Interviewer: The target is a DUF6968 family protein from Acinetobacter, possibly just one domain of it: MENYVATREYELNTDKKITVYLGKPYLFKGDYRCDLEIVGFEEKIESYAMGIDSIQAIFLALTKIGTLLYTSEDYKNGKLTLYESSNLDIPYPSSIADLVKK

The starting minibinder is: MKMKKYYVLATPLDEKGRPEPPAVVVSVEVEPKDEDEDAKYERISEAGRAKALEEYGRDNVFVQGAWEDGRPRLR

Predicted complex (target, then binder):
């Protein structure tokens, strides 16, 4: 992603990385859009979230990233970490809290 | 008949159609069909709305996305 405002690298299988990118929110069709990108899985993920303002769009984009990571097979198998922790330090909806390892 | 599990991330809308956090995730199990990706996304999204009504009392939601359990792809 060009012109991203935030990025983070996660560890995958000790020797690979998953990189997330967060774009600058912008007005799109009357609501704010925040683009997101996740690189390092088999296929690159390019997506976005929509919010009523730029803060909400950012928060929902981060939540979407978090949900995608925590529901991945690599996370379930203990292969996806942040600084060797299963705590990925990113928002997720409470409805998937049972997937988050302690 | 083998069902597939999907997650649907949705934001409830207020009476004026504006997003009203917090967002919710529901899981749905759907039967695979021979269909194009747009039709598949719409069918999964509608299953997600039905599940959101069941679990959260809200089916007036904006679907932020849907993806298969374990596979972080599908927009």

Designer: All structures and outcomes here come from computational prediction, and none has been tested experimentally.

Interviewer: Binder loop residue Pro21 rests against target Gln56, while Leu74, in another loop, has no steady contact. Is p.Pro21Leu/p.Leu74Ala predicted to enhance binding?

Designer: Yes, it is, and it becomes the baseline, the design that further mutations build on. Leu21 reaches target Phe59 and Leu60 as well as Gln56, while Ala74 grazes Ile45 and Glu46. The backbones of binder Pro19 and Arg75 also gain hydrogen bonds. Leucine plausibly covers that hydrophobic helix surface better, though either mutation could contribute.

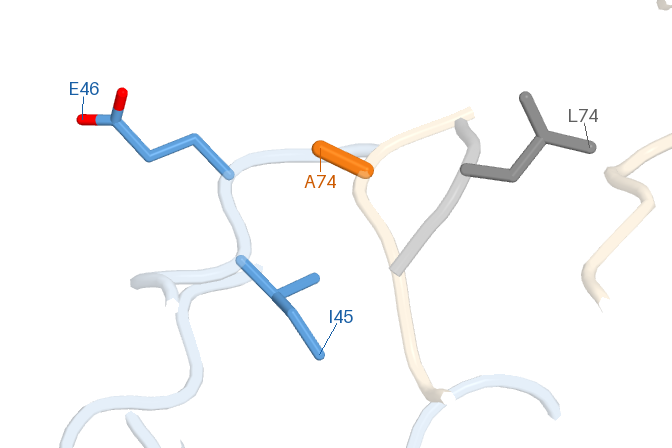
p.Leu74Ala near target Ile45 and Glu46, with the old binder laid onto the new pose; old side chains are gray, new ones orange and target residues blue. The close-ups each come from a single predicted structure, whose polar contacts are dashed; a bond that most other predictions lack is treated as absent in the text.

Interviewer: In the binder's strands, Tyr7 contacts target Thr71 and Leu99, Thr11 contacts Leu60, and Phe62 contacts Met50. With p.Tyr7Leu/p.Thr11Tyr/p.Phe62Ile, is the binder expected to be less sticky?

Designer: Yes, less sticky in the prediction. Leu7 loses target Leu99, and Ile62 loses Met50. Tyr11 adds a hydrogen bond to the Met50 backbone, but binder Leu21 slips off target Gln56 and Leu60. The shorter replacements may lack the aromatic rings' reach.

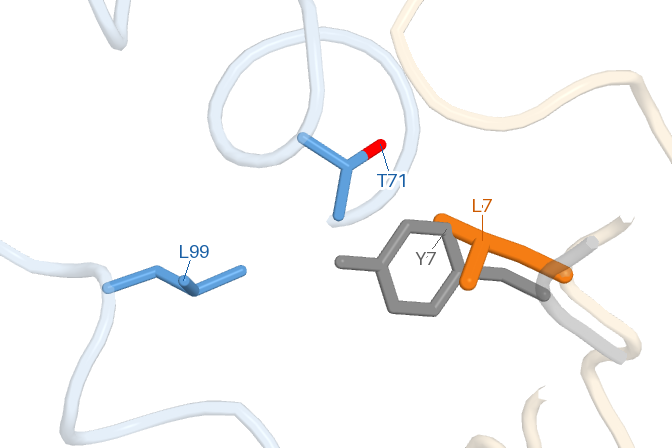
p.Tyr7Leu with target Thr71 and Leu99.

Interviewer: In a binder loop, Gly70 forms backbone-to-backbone hydrogen bonds with target Thr71 and Glu73, and Arg73 forms a salt bridge with Glu43. Is p.Gly70Tyr/p.Arg73His a poorer predicted binder than the baseline?

Designer: Yes, a poorer one. Tyr70 lies against target Glu73 and Lys76 without those backbone bonds, and His73 loses the salt bridge. Glycine may allow a backbone shape that larger residues resist.

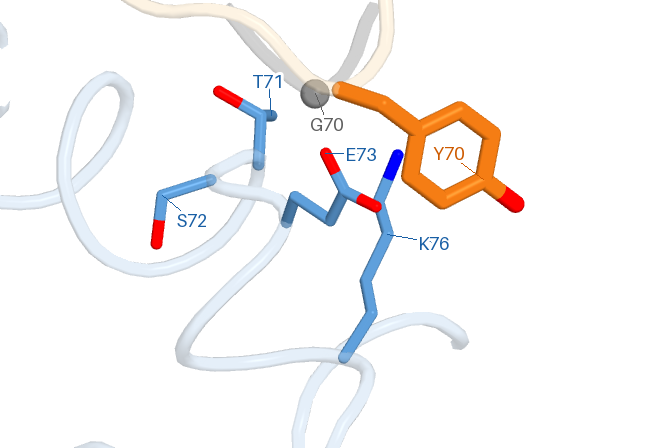
p.Gly70Tyr with target Thr71, Ser72, Glu73 and Lys76.

Interviewer: Binder strand residue Val25 sits against target Pro93 and Ile96, its backbone bonded to Ser95. Binder Arg75 makes backbone hydrogen bonds to target Ser47 and Lys64. Does p.Val25Arg/p.Arg75Asn enhance modelled binding?

Designer: No, it greatly reduces modelled binding, and the binder cannot be placed reliably. A long, charged arginine probably suits the nonpolar surface by target Pro93 poorly, but Asn75 may share the blame.

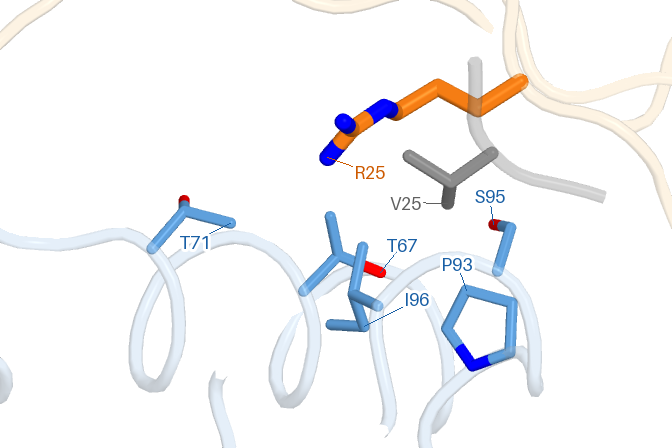
p.Val25Arg with target Thr67, Thr71, Pro93, Ser95 and Ile96.

Interviewer: Binder Leu21 covers target Gln56, Phe59 and Leu60, and Gly70 bonds to the Thr71 and Glu73 backbone. Does p.Leu21Asn/p.Gly70His make the binder less sticky in the prediction?

Designer: Yes, less sticky, and the predicted pose is uncertain. Polar asparagine would cover the hydrophobic patch poorly, and histidine might strain the glycine loop.

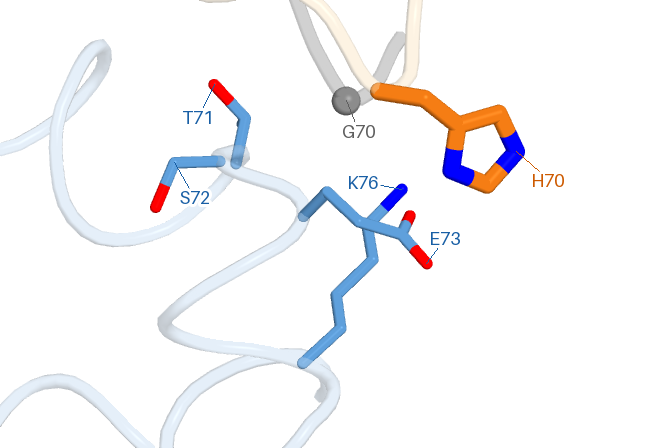
p.Gly70His with target Thr71, Ser72, Glu73 and Lys76.

Interviewer: Binder loop residue Pro19 has a backbone hydrogen bond to target Gln56. Is p.Pro19Gln predicted to be a poorer binder?

Designer: No, a better one, and it is the new baseline. Gln19 keeps that bond and adds one to the target Met50 backbone, although binder Arg18 leaves target Ile52. The gain could come from the added bond or from freeing the loop of a rigid proline.

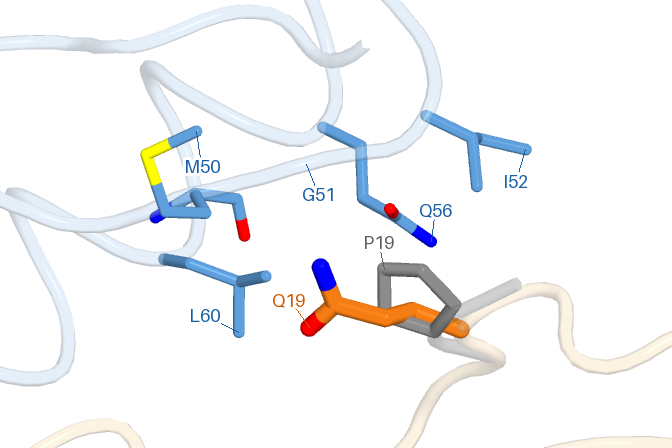
p.Pro19Gln with target Met50, Gly51, Ile52, Gln56 and Leu60.

Interviewer: Binder Leu21 still covers target Gln56, Phe59 and Leu60, and loop residue Pro72 nestles against Phe41, Ile45 and Ser72. Should we expect p.Leu21Pro/p.Pro72Ile to enhance binding?

Designer: No, predicted binding falls sharply, with no trustworthy pose. Restoring Pro21 presumably gives up hydrophobic coverage, while Ile72 removes a ring that may shape its loop.

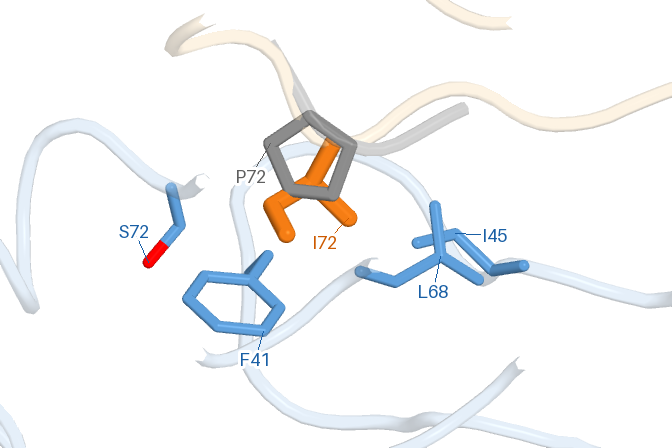
p.Pro72Ile with target Phe41, Ile45, Leu68 and Ser72.

Interviewer: Binder Phe62 leans on target Met50, and Ala74 just brushes Ile45 and Glu46. With p.Phe62Met/p.Ala74Leu, is the modelled binder less sticky?

Designer: Yes, less sticky as modelled. Leu74 meets target Ile45, Ser47, Lys64 and Leu68, but Met62 loses Met50. Binder Gln64 also loses its bond to the target Met50 backbone, and binder Pro72 comes off target Ile45. Adding contacts in one place seems not to pay when established ones give way.

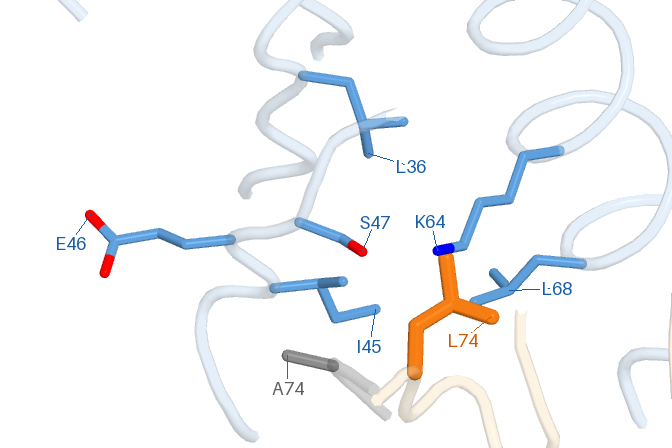
p.Ala74Leu with target Leu36, Ile45, Glu46, Ser47, Lys64 and Leu68.

Interviewer: Binder strand residue Pro12 has no steady target contact, and loop residue Glu20 skims target Gln56. Is p.Pro12Phe/p.Glu20Gln expected to bind more poorly than the baseline?

Designer: No, it is predicted to bind better and is carried forward. Phe12 makes no steady contact either, and Gln20 still only skims target Gln56, so the contacts don't explain it. Removing a strand proline might help the binder's own fold.

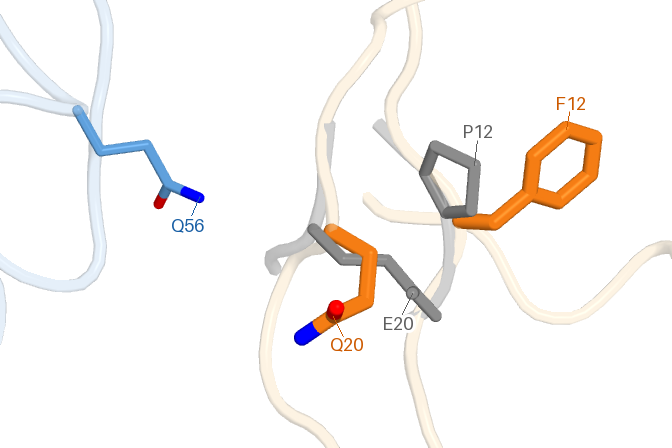
p.Glu20Gln and p.Pro12Phe with target Gln56.

Interviewer: Binder helix residue Tyr56 grazes target Ser95, and Ala74 now rests on Leu68. Does p.Tyr56Trp/p.Ala74Gly enhance predicted binding?

Designer: No, predicted binding is essentially unaltered, so the baseline stays. Trp56 has no steady contact, and Gly74 trades the packing for a backbone hydrogen bond to target Ser47, perhaps an even exchange.

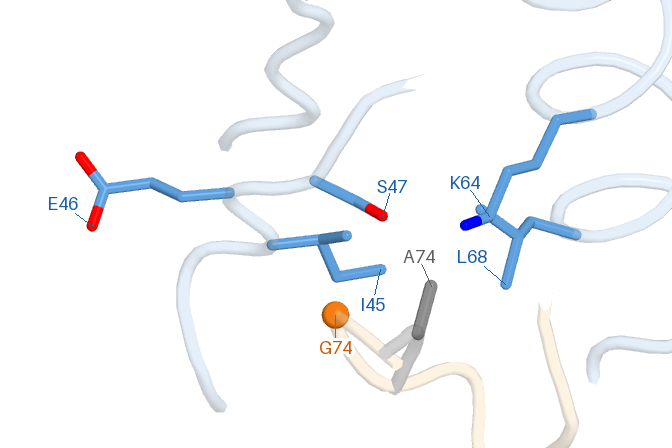
p.Ala74Gly with target Ile45, Glu46, Ser47, Lys64 and Leu68.

Interviewer: Binder Val24 lightly touches target Pro93 and Ser95, Val25 contacts Pro93, Ser95 and Ile96, and loop residue Pro32 has no steady partner. Is p.Val24Ile/p.Val25Ala/p.Pro32Asp predicted to be less sticky?

Designer: No, stickier in the prediction, and all three mutations are kept. Ala25 gives up target Ile96 but retains Pro93 and the backbone bond to Ser95, while Ile24 and Asp32 change little. Binder Trp67 gains contact with target Lys64. A smaller residue at 25 may let the sheet settle closer, though its effect isn't isolated.

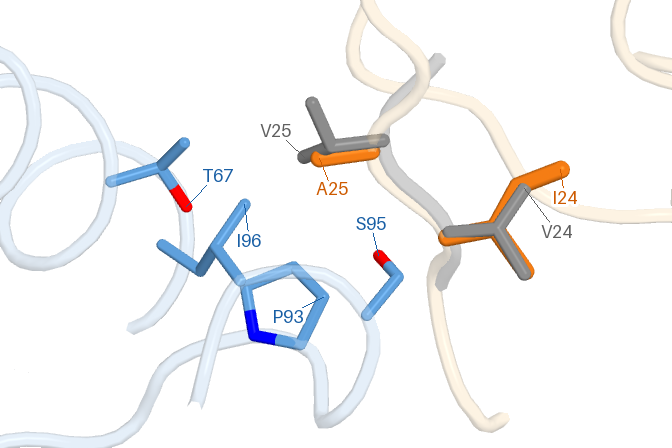
p.Val25Ala and p.Val24Ile with target Thr67, Pro93, Ser95 and Ile96.

Interviewer: Binder Gln19 hydrogen-bonds to target Met50 and Gln56, and the Arg75 backbone bonds to target Lys64. Is p.Gln19Ala/p.Arg75Pro a poorer binder in the model?

Designer: No, an equivalent predicted binder, and it isn't adopted. Ala19 keeps only the backbone bond to target Gln56, Pro75 makes just glancing contact, and binder Arg18 returns to target Ile52. The lost bonds look dispensable, which suggests that the earlier gain at 19 owes more to removing proline.

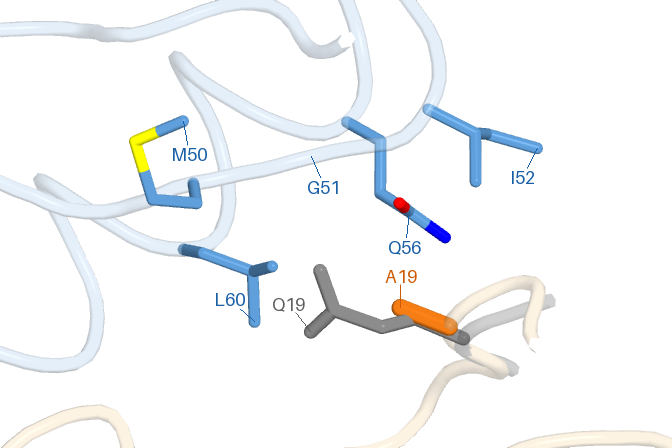
p.Gln19Ala with target Met50, Gly51, Ile52, Gln56 and Leu60.

Interviewer: Binder Thr11 sits against target Leu60. Is p.Thr11Tyr alone predicted to enhance binding?

Designer: No, it is predicted to reduce binding greatly. Tyr11 still touches target Leu60, but binder Phe62 and Gln64 lose their holds on target Met50, and binder Trp67 loses target Lys64. The large ring probably crowds the neighboring strand off the target.

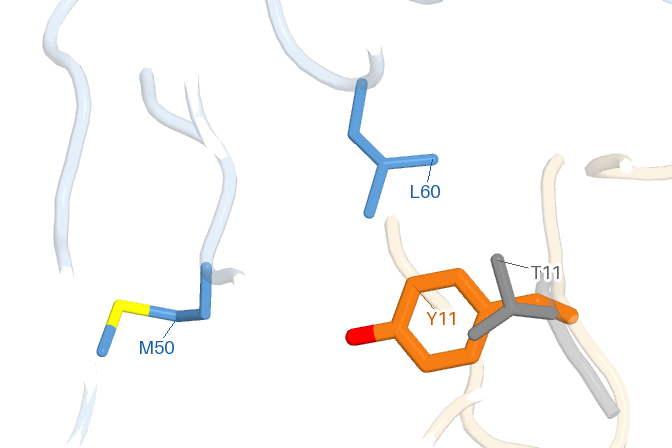
p.Thr11Tyr with target Met50 and Leu60.

Interviewer: Binder Ile24 brushes target Pro93 and Ser95. Binder strand residue Trp67 lies across target Lys64, Thr67 and Leu68 and hydrogen-bonds to Thr71. With p.Ile24Leu/p.Trp67Tyr, is the binder expected to be less sticky?

Designer: Yes, far less sticky in the prediction. Leu24 remains peripheral, and Tyr67 keeps the packing partners but loses the bond to target Thr71. Tryptophan's broad ring and well-placed NH probably matter, although Leu24 can't be ruled out.

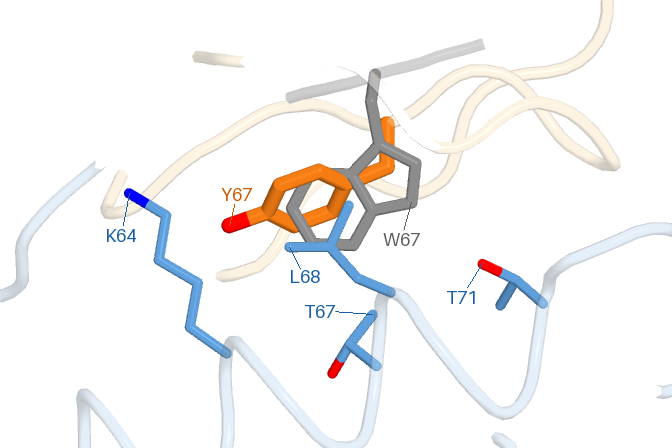
p.Trp67Tyr with target Lys64, Thr67, Leu68 and Thr71.

Interviewer: Binder Gln20 skims target Gln56, Leu21 covers Gln56, Phe59 and Leu60, and strand residue Gly65 grazes Lys64. Is p.Gln20Phe/p.Leu21Lys/p.Gly65Lys a poorer predicted binder?

Designer: Yes, much poorer, and no dependable pose emerges. Lys21 would put charge on a hydrophobic patch, and Lys65 would add bulk and like charge beside target Lys64. Any of the three mutations could contribute.

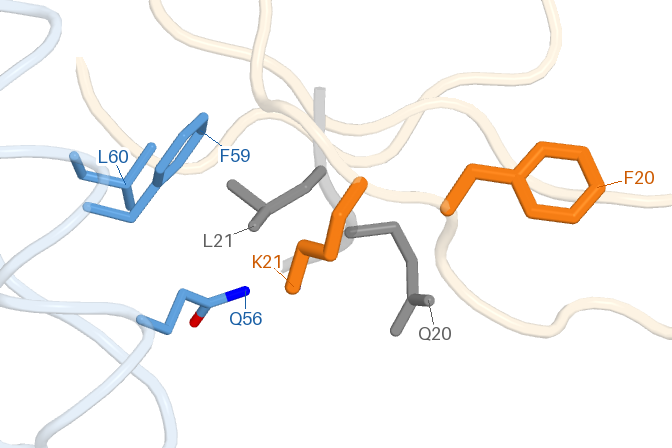
p.Leu21Lys and p.Gln20Phe with target Gln56, Phe59 and Leu60.

Interviewer: Binder Gln19 bonds to target Met50 and Gln56, Arg73 pairs with Glu43, and Ala74 rests on Leu68. Does p.Gln19Glu/p.Arg73Ser/p.Ala74Gly enhance modelled binding?

Designer: Yes, it enhances modelled binding and becomes the baseline. Glu19 keeps only the backbone bond to target Gln56, Ser73 gives up the salt bridge, and Gly74 bonds through its backbone to target Ser47. Binder Arg75 loses its bond to target Lys64. These contacts don't readily explain the gain, but the salt bridge appears unnecessary.

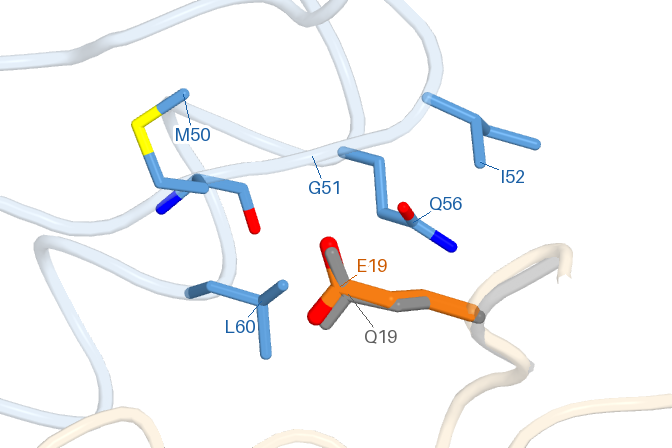
p.Gln19Glu with target Met50, Gly51, Ile52, Gln56 and Leu60.

Interviewer: Binder strand residue Leu9 lies against target Lys64. Does p.Leu9Arg make the binder less sticky in the prediction?

Designer: Yes, far less sticky, and the binder has no reliable placement. Leucine likely fits against the hydrocarbon stem of target Lys64, whereas arginine would crowd a positive charge next to another.

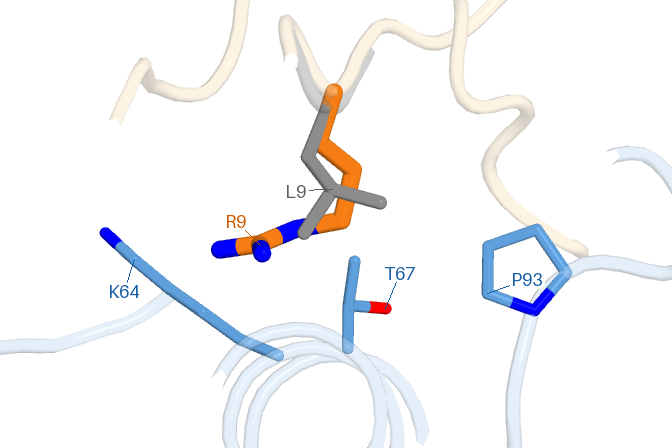
p.Leu9Arg, laid onto the earlier design's pose, with target Lys64, Thr67 and Pro93.

Interviewer: Which design comes out best overall?

Designer: The p.Gln19Glu/p.Arg73Ser/p.Ala74Gly variant, which is predicted to bind far better than the start, with a confidently modelled interface. Altogether it carries p.Pro12Phe/p.Pro19Glu/p.Glu20Gln/p.Pro21Leu/p.Val24Ile/p.Val25Ala/p.Pro32Asp/p.Arg73Ser/p.Leu74Gly.

Its sequence is: MKMKKYYVLATFLDEKGREQLPAIAVSVEVEDKDEDEDAKYERISEAGRAKALEEYGRDNVFVQGAWEDGRPSGR

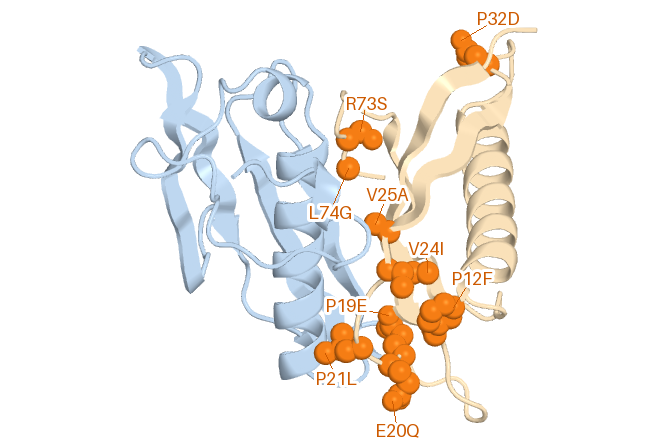
The final complex, with the target pale blue, the binder pale orange and side chains that differ from the start as orange spheres.

Interviewer: So what does this target want from a binder?

Designer: The predictions favor close, largely nonpolar coverage of the target's helical surface. That means binder Leu21 on target Phe59 and Leu60, a compact Thr11 on Leu60, an uncharged Leu9 on Lys64, and Trp67 across Lys64, Thr67 and Leu68 with its bond to Thr71. At the flanks, they favor aromatic binder Tyr7 by target Leu99, and aromatic Phe62 with hydrogen-bonding Gln64 at target Met50.

They also favor keeping binder Gly70 for its backbone bonds and Pro72 against target Phe41 and Ile45, with small residues at binder positions 25 and 74 and no proline at 19. They disfavor bulk at binder positions 11 and 70, positive charge at 9 and 25, and polar residues at 21. The evidence is clearest at 9, 11 and 19, where mutations appear singly; elsewhere it rests on combinations.